Client: The target is protein ninG: MKKIDLPKLKKKAQEVFNRWIRERDKNFGCISCGGNVDHAGHYFSSGHYTILTFDEINVNGQCLRCNNFLHGNLIHYRMGLVERYGDKIVGELEIKSRNKVKKWDRVELEDIISKYKL

The starting nanobody, numbered sequentially along the chain, is: QVQLQESGGGLVQAGGSLRLSCAASGTTFRYMNMGWYRQAPGKEREFVAAIKGDGSTKYADSVKGRFTISRDNAKNTVYLQMNSLKPEDTAVYYCAVLPGFSESKRKAAYWGQGTQVTVSS

The predicted pose of the binder on its target:
Amino acid sequence: MKKIDLPKLKKKAQEVFNRWIRERDKNFGCISCGGNVDHAGHYFSSGHYTILTFDEINVNGQCLRCNNFLHGNLIHYRMGLVERYGDKIVGELEIKSRNKVKKWDRVELEDIISKYKL
Amino acid sequence: QVQLQESGGGLVQAGGSLRLSCAASGTTFRYMNMGWYRQAPGKEREFVAAIKGDGSTKYADSVKGRFTISRDNAKNTVYLQMNSLKPEDTAVYYCAVLPGFSESKRKAAYWGQGTQVTVSS
Repeated sequence: MKKIDLPKLKKKAQEVFNRWIRERDKNFGCISCGGNVDHAGHYFSSGHYTILTFDEINVNGQCLRCNNFLHGNLIHYRMGLVERYGDKIVGELEIKSRNKVKKWDRVELEDIISKYKL
Repeated sequence: QVQLQESGGGLVQAGGSLRLSCAASGTTFRYMNMGWYRQAPGKEREFVAAIKGDGSTKYADSVKGRFTISRDNAKNTVYLQMNSLKPEDTAVYYCAVLPGFSESKRKAAYWGQGTQVTVSS
């Protein structure tokens, strides 16, 4: 079996995970404003916080306006996280964000693809 | 795809007890706020009880002291223990996933198919 290179495998895993998030959240509404779910938006960005790339609390449905125009709308994002998950879980996420970097290996990425494919 | 499957409904005499179960899949259960609603014939669906991921609970006034909501995160299951049942508790009971726990956020995002509870006098 030919192995997909690691950056491409990570991209595939992100696509699978983000689709799963949009489906999970379509009836919950945008985490920031309650509007439509257009994107899988991040509280802590996946570019800077690679440990949180596949974190189910860090990634939630967002509307186009909140995610793109309002640059994530992070004050209201956090208010939405607290309402949905509670202060304790959001605090744990914020502590986890202090260890920003994780290198994802092939096995982990394949497990993510398997776990979240629809 | 969040999926909810209720069970445990049936016919019971007034004063009796039933325990409803709702198995959840397609999400990380321990993070989800769960609830029970009911709908009697010809009436609107009404809130019965809710449980937060941390175990905090809320109840409708009509069921306080008689019904207990609980969860088993290892089994991805929420329960409704119904004691001292009355004929007015007769309804289809629905399990739900809630986007928030406050009253304004307890509109369900996902519903189960429902289970019939009938309380005879």

Consultant: Every structure and outcome here comes from computation, and nothing is measured.

Client: The first candidate is A109T/Y110R, in CDR3. Both original residues lie against the target's N27 and F28. A109 also hydrogen-bonds to N27 through its backbone, and Y110 to the backbone of the target's E23 and R24.

Consultant: It scores far below the starting design, which remains the template. No reliable binding pose emerges. Arginine may be a poor substitute for a ring that both packs and hydrogen-bonds, though T109 could share the blame.

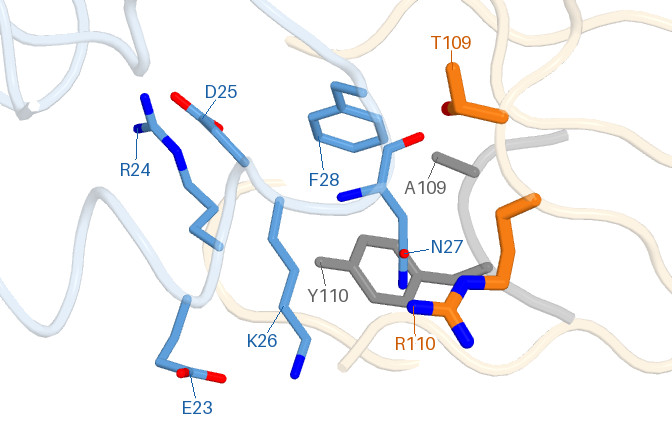
A109T/Y110R near the target's E23, R24, N27 and F28, with old side chains gray, new ones orange and target residues blue. Throughout, dashed lines are the polar contacts of just the one model drawn; the text follows the consensus of the predictions, so the two can differ.

Client: What about M32P/N33H in CDR1? M32 rests on the target's F28, and N33 hydrogen-bonds to the backbone of its R84.

Consultant: That ranks worse, and the binder's placement is uncertain. Proline may distort the loop, or histidine may miss the backbone bond.

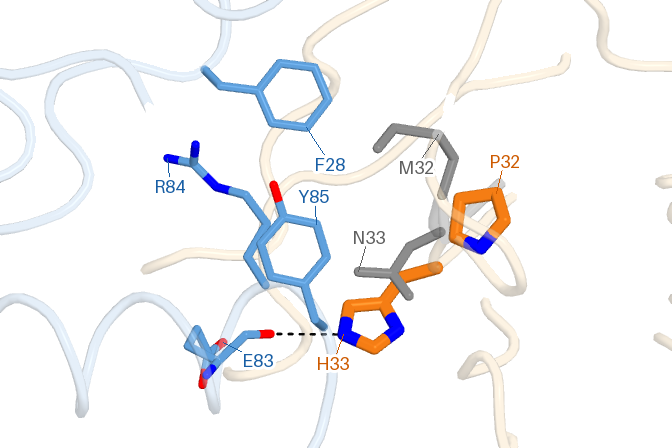
M32P/N33H with the target's F28, E83, R84 and Y85.

Client: And Y31W/P99I? Y31 in CDR1 sits against the target's I57, Y85 and I89, and P99 in CDR3 against its F28.

Consultant: It underperforms in silico, without a dependable pose. Tryptophan might be too bulky there, but either change could be responsible.

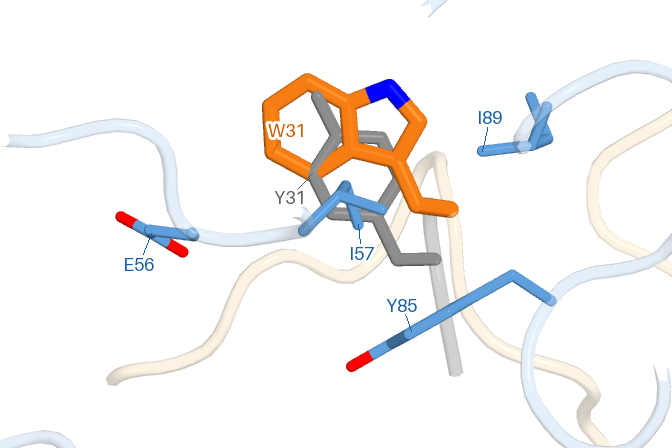
Y31W beside the target's E56, I57, Y85 and I89.

Client: F101N/K105Y alters two CDR3 residues at the target's E83. F101 bonds to it through the backbone, and K105 lies against it.

Consultant: It ranks about level, so the template stays. N101 packs against E83, Y105 has no lasting contact, and the binder's N33 and S102 lose their hydrogen bonds. New bonds from its T28 and Y110 to the target's R24 and N27 may compensate.

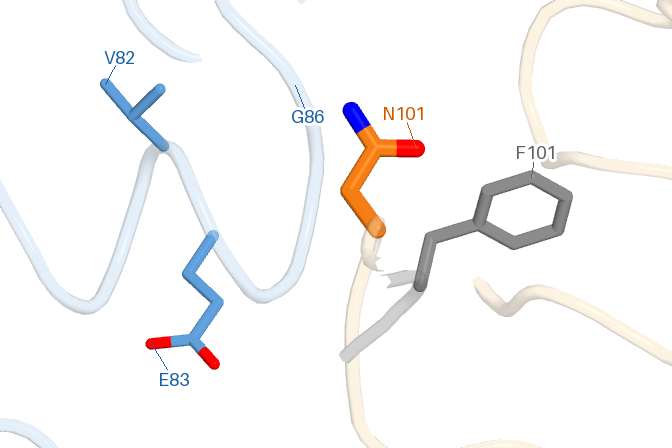
F101N near the target's V82, E83 and G86.

Client: How does P99K/F101W fare? P99 touches the target's F28, and F101 has that backbone bond to E83.

Consultant: It is expected to enhance affinity greatly and becomes the template. K99 and W101 make the same contacts as their predecessors, so these don't explain the gain, and neither change can be credited alone.

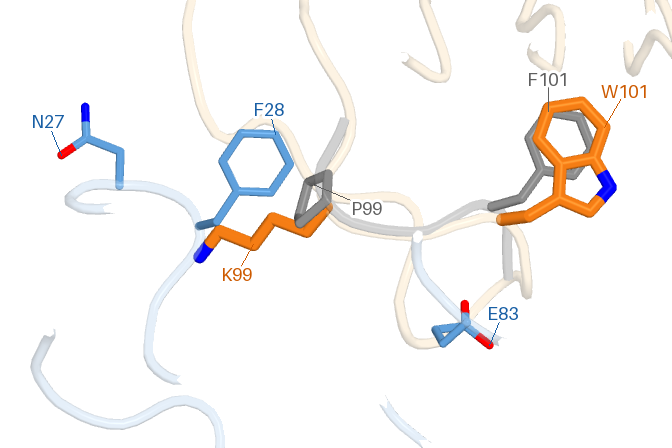
P99K/F101W with the target's N27, F28 and E83.

Client: Next is T27P/Y110Q. The binder's T27, in CDR1, grazes the target's W20 and R24, while Y110 spans its E23, R24, N27 and F28.

Consultant: This is a much poorer predicted binder. P27 settles against the target's W20 and E56, but Q110 only brushes N27, and the binder's A109 lets go of N27. Glutamine can hydrogen-bond, yet it apparently cannot fill the ring's place.

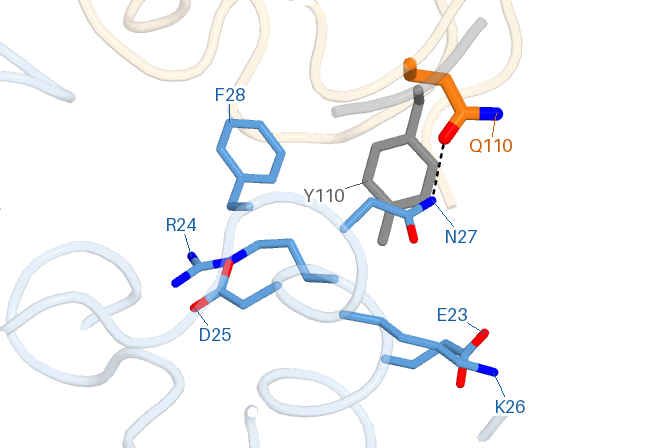
Y110Q near the target's E23, R24, N27 and F28.

Client: What of A109H/Y110K, replacing the pair that lies on the target's N27 and F28?

Consultant: It ranks far worse, with no trustworthy pose. A flexible lysine probably cannot reproduce tyrosine's flat packing surface, and histidine may crowd position 109.

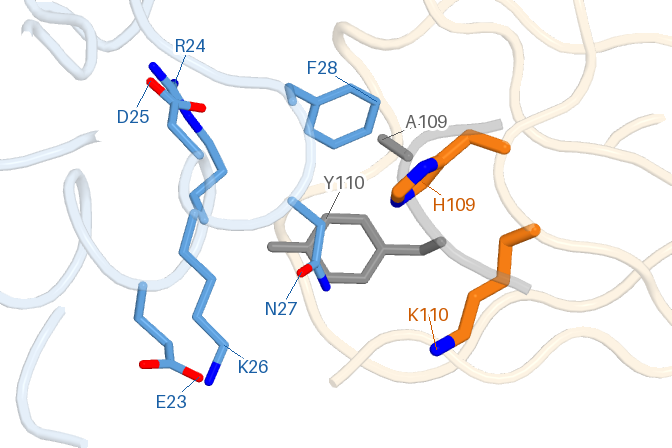
A109H/Y110K beside the target's E23, R24, N27 and F28.

Client: Then Y31W/A109P? Y31 now touches the target's I57 and Y85, and A109 has its backbone bond to N27.

Consultant: A large drop in affinity is predicted, and the pose is unresolved. Proline has no backbone NH and restricts the loop, which could disturb the N27 contact. Tryptophan may also contribute.

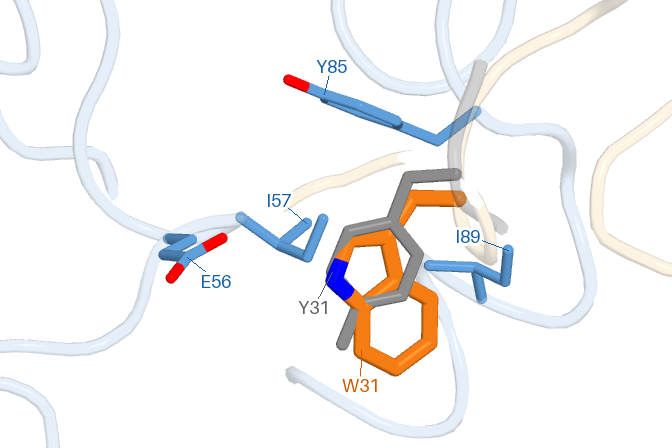
Y31W with the target's E56, I57, Y85 and I89.

Client: K99L/Y110S changes two residues that pack against the target's F28. What happens?

Consultant: It scores far below the template and finds no convincing pose. Serine keeps a hydroxyl, but is probably too short to reach the target backbone as tyrosine does. Leucine's own effect is unclear.

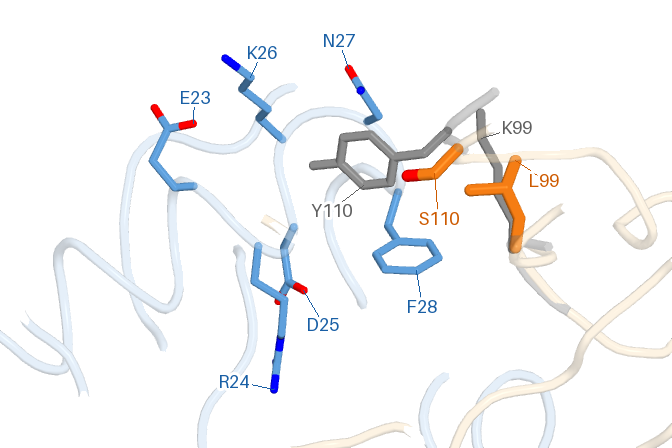
K99L/Y110S near the target's E23, R24, N27 and F28.

Client: K52S/D54E is in CDR2, where neither original residue holds a steady contact with the target.

Consultant: It outperforms the template in silico and replaces it. S52 still makes no stable contact, while E54 just reaches the target's Y85, K88 and I89. The binder's T28 and M32 gain contacts with the target's R24. A longer acid near K88, with one binder lysine gone, may improve the charge match.

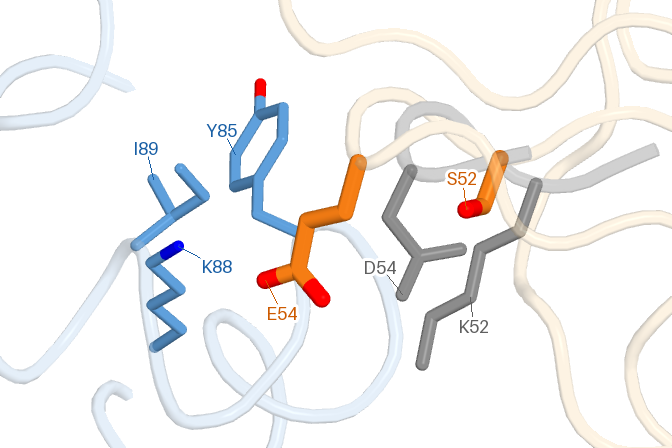
K52S/D54E with the target's Y85, K88 and I89.

Client: How about Y31M/M32W? Y31 covers the target's I57, Y85 and I89, and M32 its R24, F28 and Y85.

Consultant: That is a poorer predicted binder. Both replacements keep those partners, and new hydrogen bonds appear elsewhere, though the binder's T28 stops packing against the target's E56. The contacts offer no clear explanation.

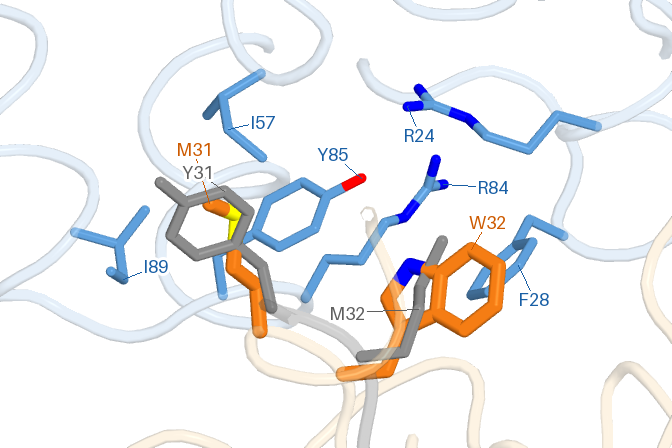
Y31M/M32W among the target's R24, F28, I57, Y85 and I89.

Client: And T27Y/K105R? The binder's T27 skims the target's W20, R24 and E56, and K105 leans on its E83.

Consultant: It ranks worse. Y27 packs against W20 and R105 stays on E83, but the binder's T28 and M32 lose their contacts with R24. The added ring may nudge CDR1 out of position.

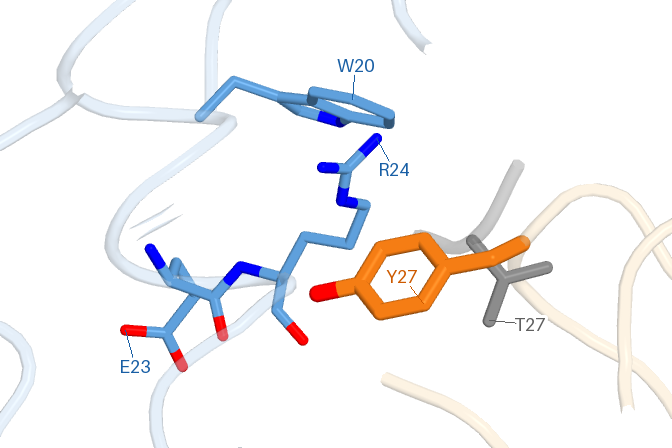
T27Y beside the target's W20, E23 and R24.

Client: M32Y/V97F puts rings in CDR1 and CDR3. Both old residues touch the target's F28, and M32 also meets its R24 and Y85.

Consultant: It scores above the template and takes its place. Y32 lies against the target's F28, R84 and Y85, and F97 against F28. The binder's N33 gains a bond to the backbone of E83, while its T28 and A109 each lose one. Surrounding the target's F28 with aromatic rings plausibly gives snugger packing.

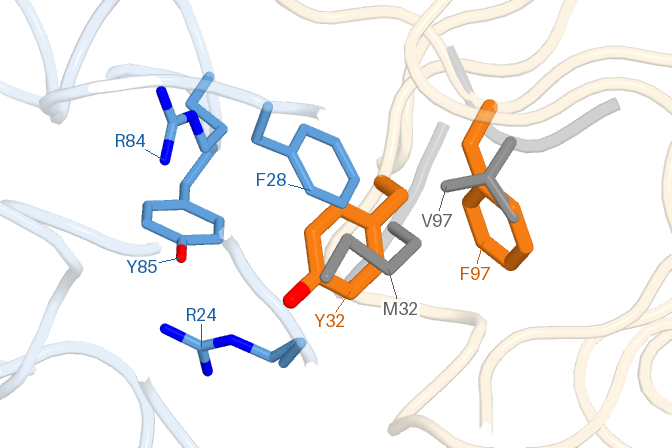
M32Y/V97F with the target's R24, F28, R84 and Y85.

Client: What about T28F/K105G? The binder's T28 hydrogen-bonds to the target's E56, and K105 rests on its E83.

Consultant: It is expected to reduce affinity. The new phenylalanine touches the target's R24, E56, I57 and Y85 but cannot make that hydrogen bond, and G105 hardly reaches E83. Polar partners may suit these two acids better.

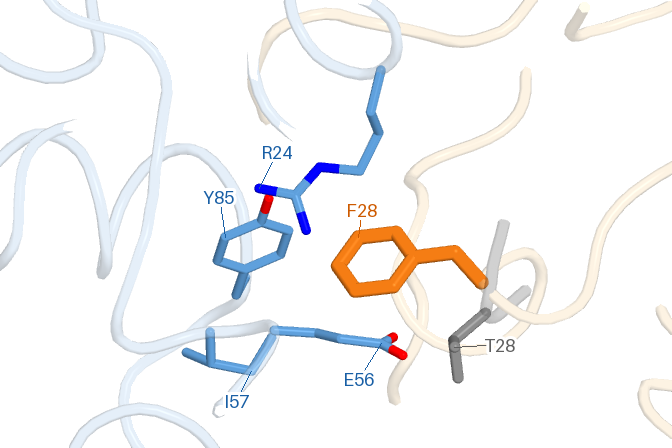
T28F among the target's R24, E56, I57 and Y85.

Client: Now Y32R/F97S. Both rings sit on the target's F28, with Y32 also against its R84 and Y85.

Consultant: This ranks far worse. R32 still touches F28 and Y85 but brings a positive charge close to the target's R24, and S97 has almost no contact with F28. Repulsion and lost packing probably both matter.

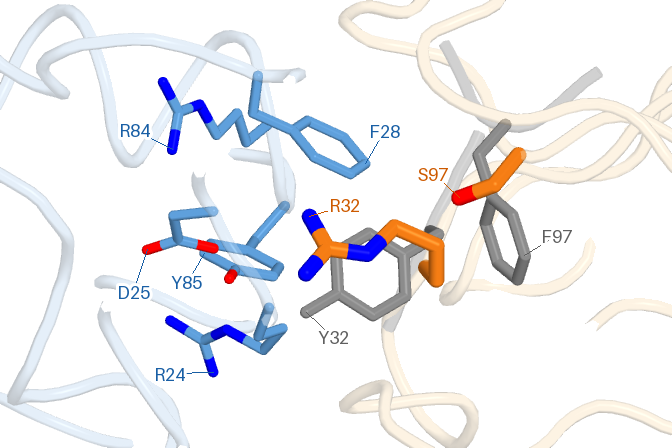
Y32R/F97S near the target's R24, F28, R84 and Y85.

Client: And R30E/F97V? R30 in CDR1 only brushes the target's I89, while F97 packs against its F28.

Consultant: It underperforms in silico. E30 brushes I89 too, and V97 still meets F28, but the binder's Y110 loses its bond to the target's E23. This fits a preference for the larger side chain at 97, although the charge reversal at 30 could also count.

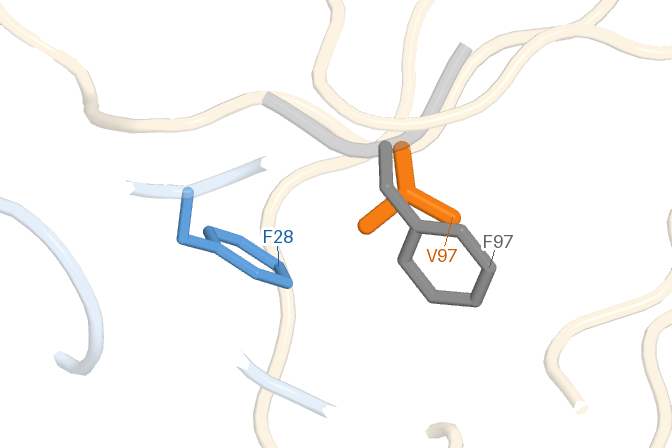
F97V beside the target's F28.

Client: What does Y32W/S104R do? Y32 contacts the target's F28, R84 and Y85, and S104 in CDR3 has no regular partner.

Consultant: It scores below the template. W32 adds a contact with the target's R24, and R104 finds no partner either. The binder's F97 comes off F28 and its N33 loses the E83 bond, so tryptophan may be crowding its neighbors.

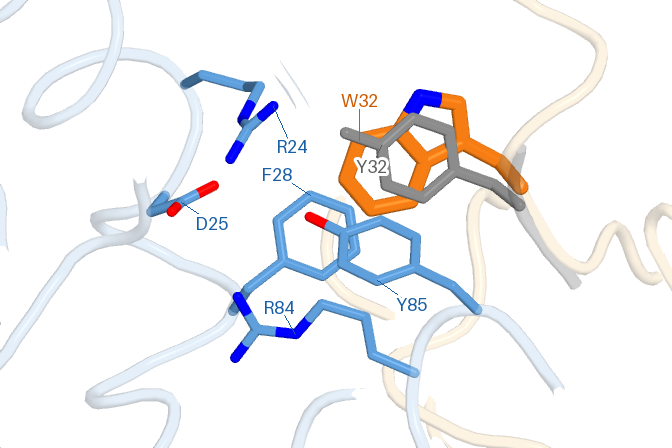
Y32W with the target's R24, F28, R84 and Y85.

Client: And Y31W/Y110G? Y31 lies against the target's E56, I57, Y85 and I89, and Y110 bonds to its E23 and R24 while covering N27 and F28.

Consultant: It is a far poorer predicted binder. W31 keeps all those partners but E56, whereas G110 has no lasting contact. Removing the side chain at 110 is the likelier cause.

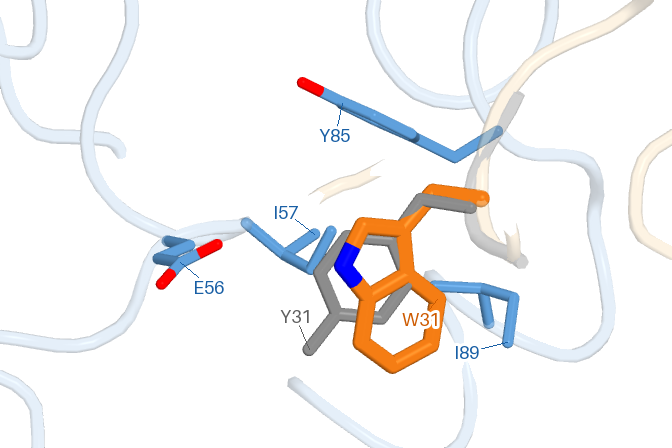
Y31W near the target's E56, I57, Y85 and I89.

Client: Which design is best overall?

Consultant: The one combining P99K/F101W, K52S/D54E and M32Y/V97F. It ranks far better than the start, and its interface is predicted with confidence: QVQLQESGGGLVQAGGSLRLSCAASGTTFRYYNMGWYRQAPGKEREFVAAISGEGSTKYADSVKGRFTISRDNAKNTVYLQMNSLKPEDTAVYYCAFLKGWSESKRKAAYWGQGTQVTVSS

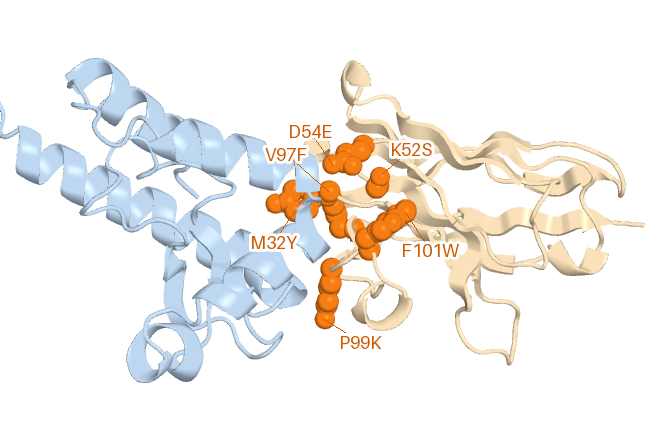
The final complex, with the target pale blue, the binder pale orange and side chains that differ from the start as orange spheres.

Client: So what does this target want from a binder?

Consultant: The predictions favor enclosing the target's F28 with the binder's Y32, F97, K99, A109 and Y110. Tyrosine at 110 has the strongest support, since it both packs and bonds to the backbone of the target's E23 and R24, and every candidate replacing it ranks far worse. The binder's Y31 supplies another ring, against the target's I57, Y85 and I89.

Around these, the favored design has polar contacts: the binder's T28 with the target's E56, N33 with the backbone of E83 and R84, and E54 with the backbone of K88. The binder's W101 backbone, S102 and K105 all meet the target's E83.

The predictions discourage tryptophan at binder positions 31 and 32, proline or positive charge at 32, a small residue at 97, and replacing A109 or Y110. Changes always come in pairs here, so each preference for a single residue remains an inference.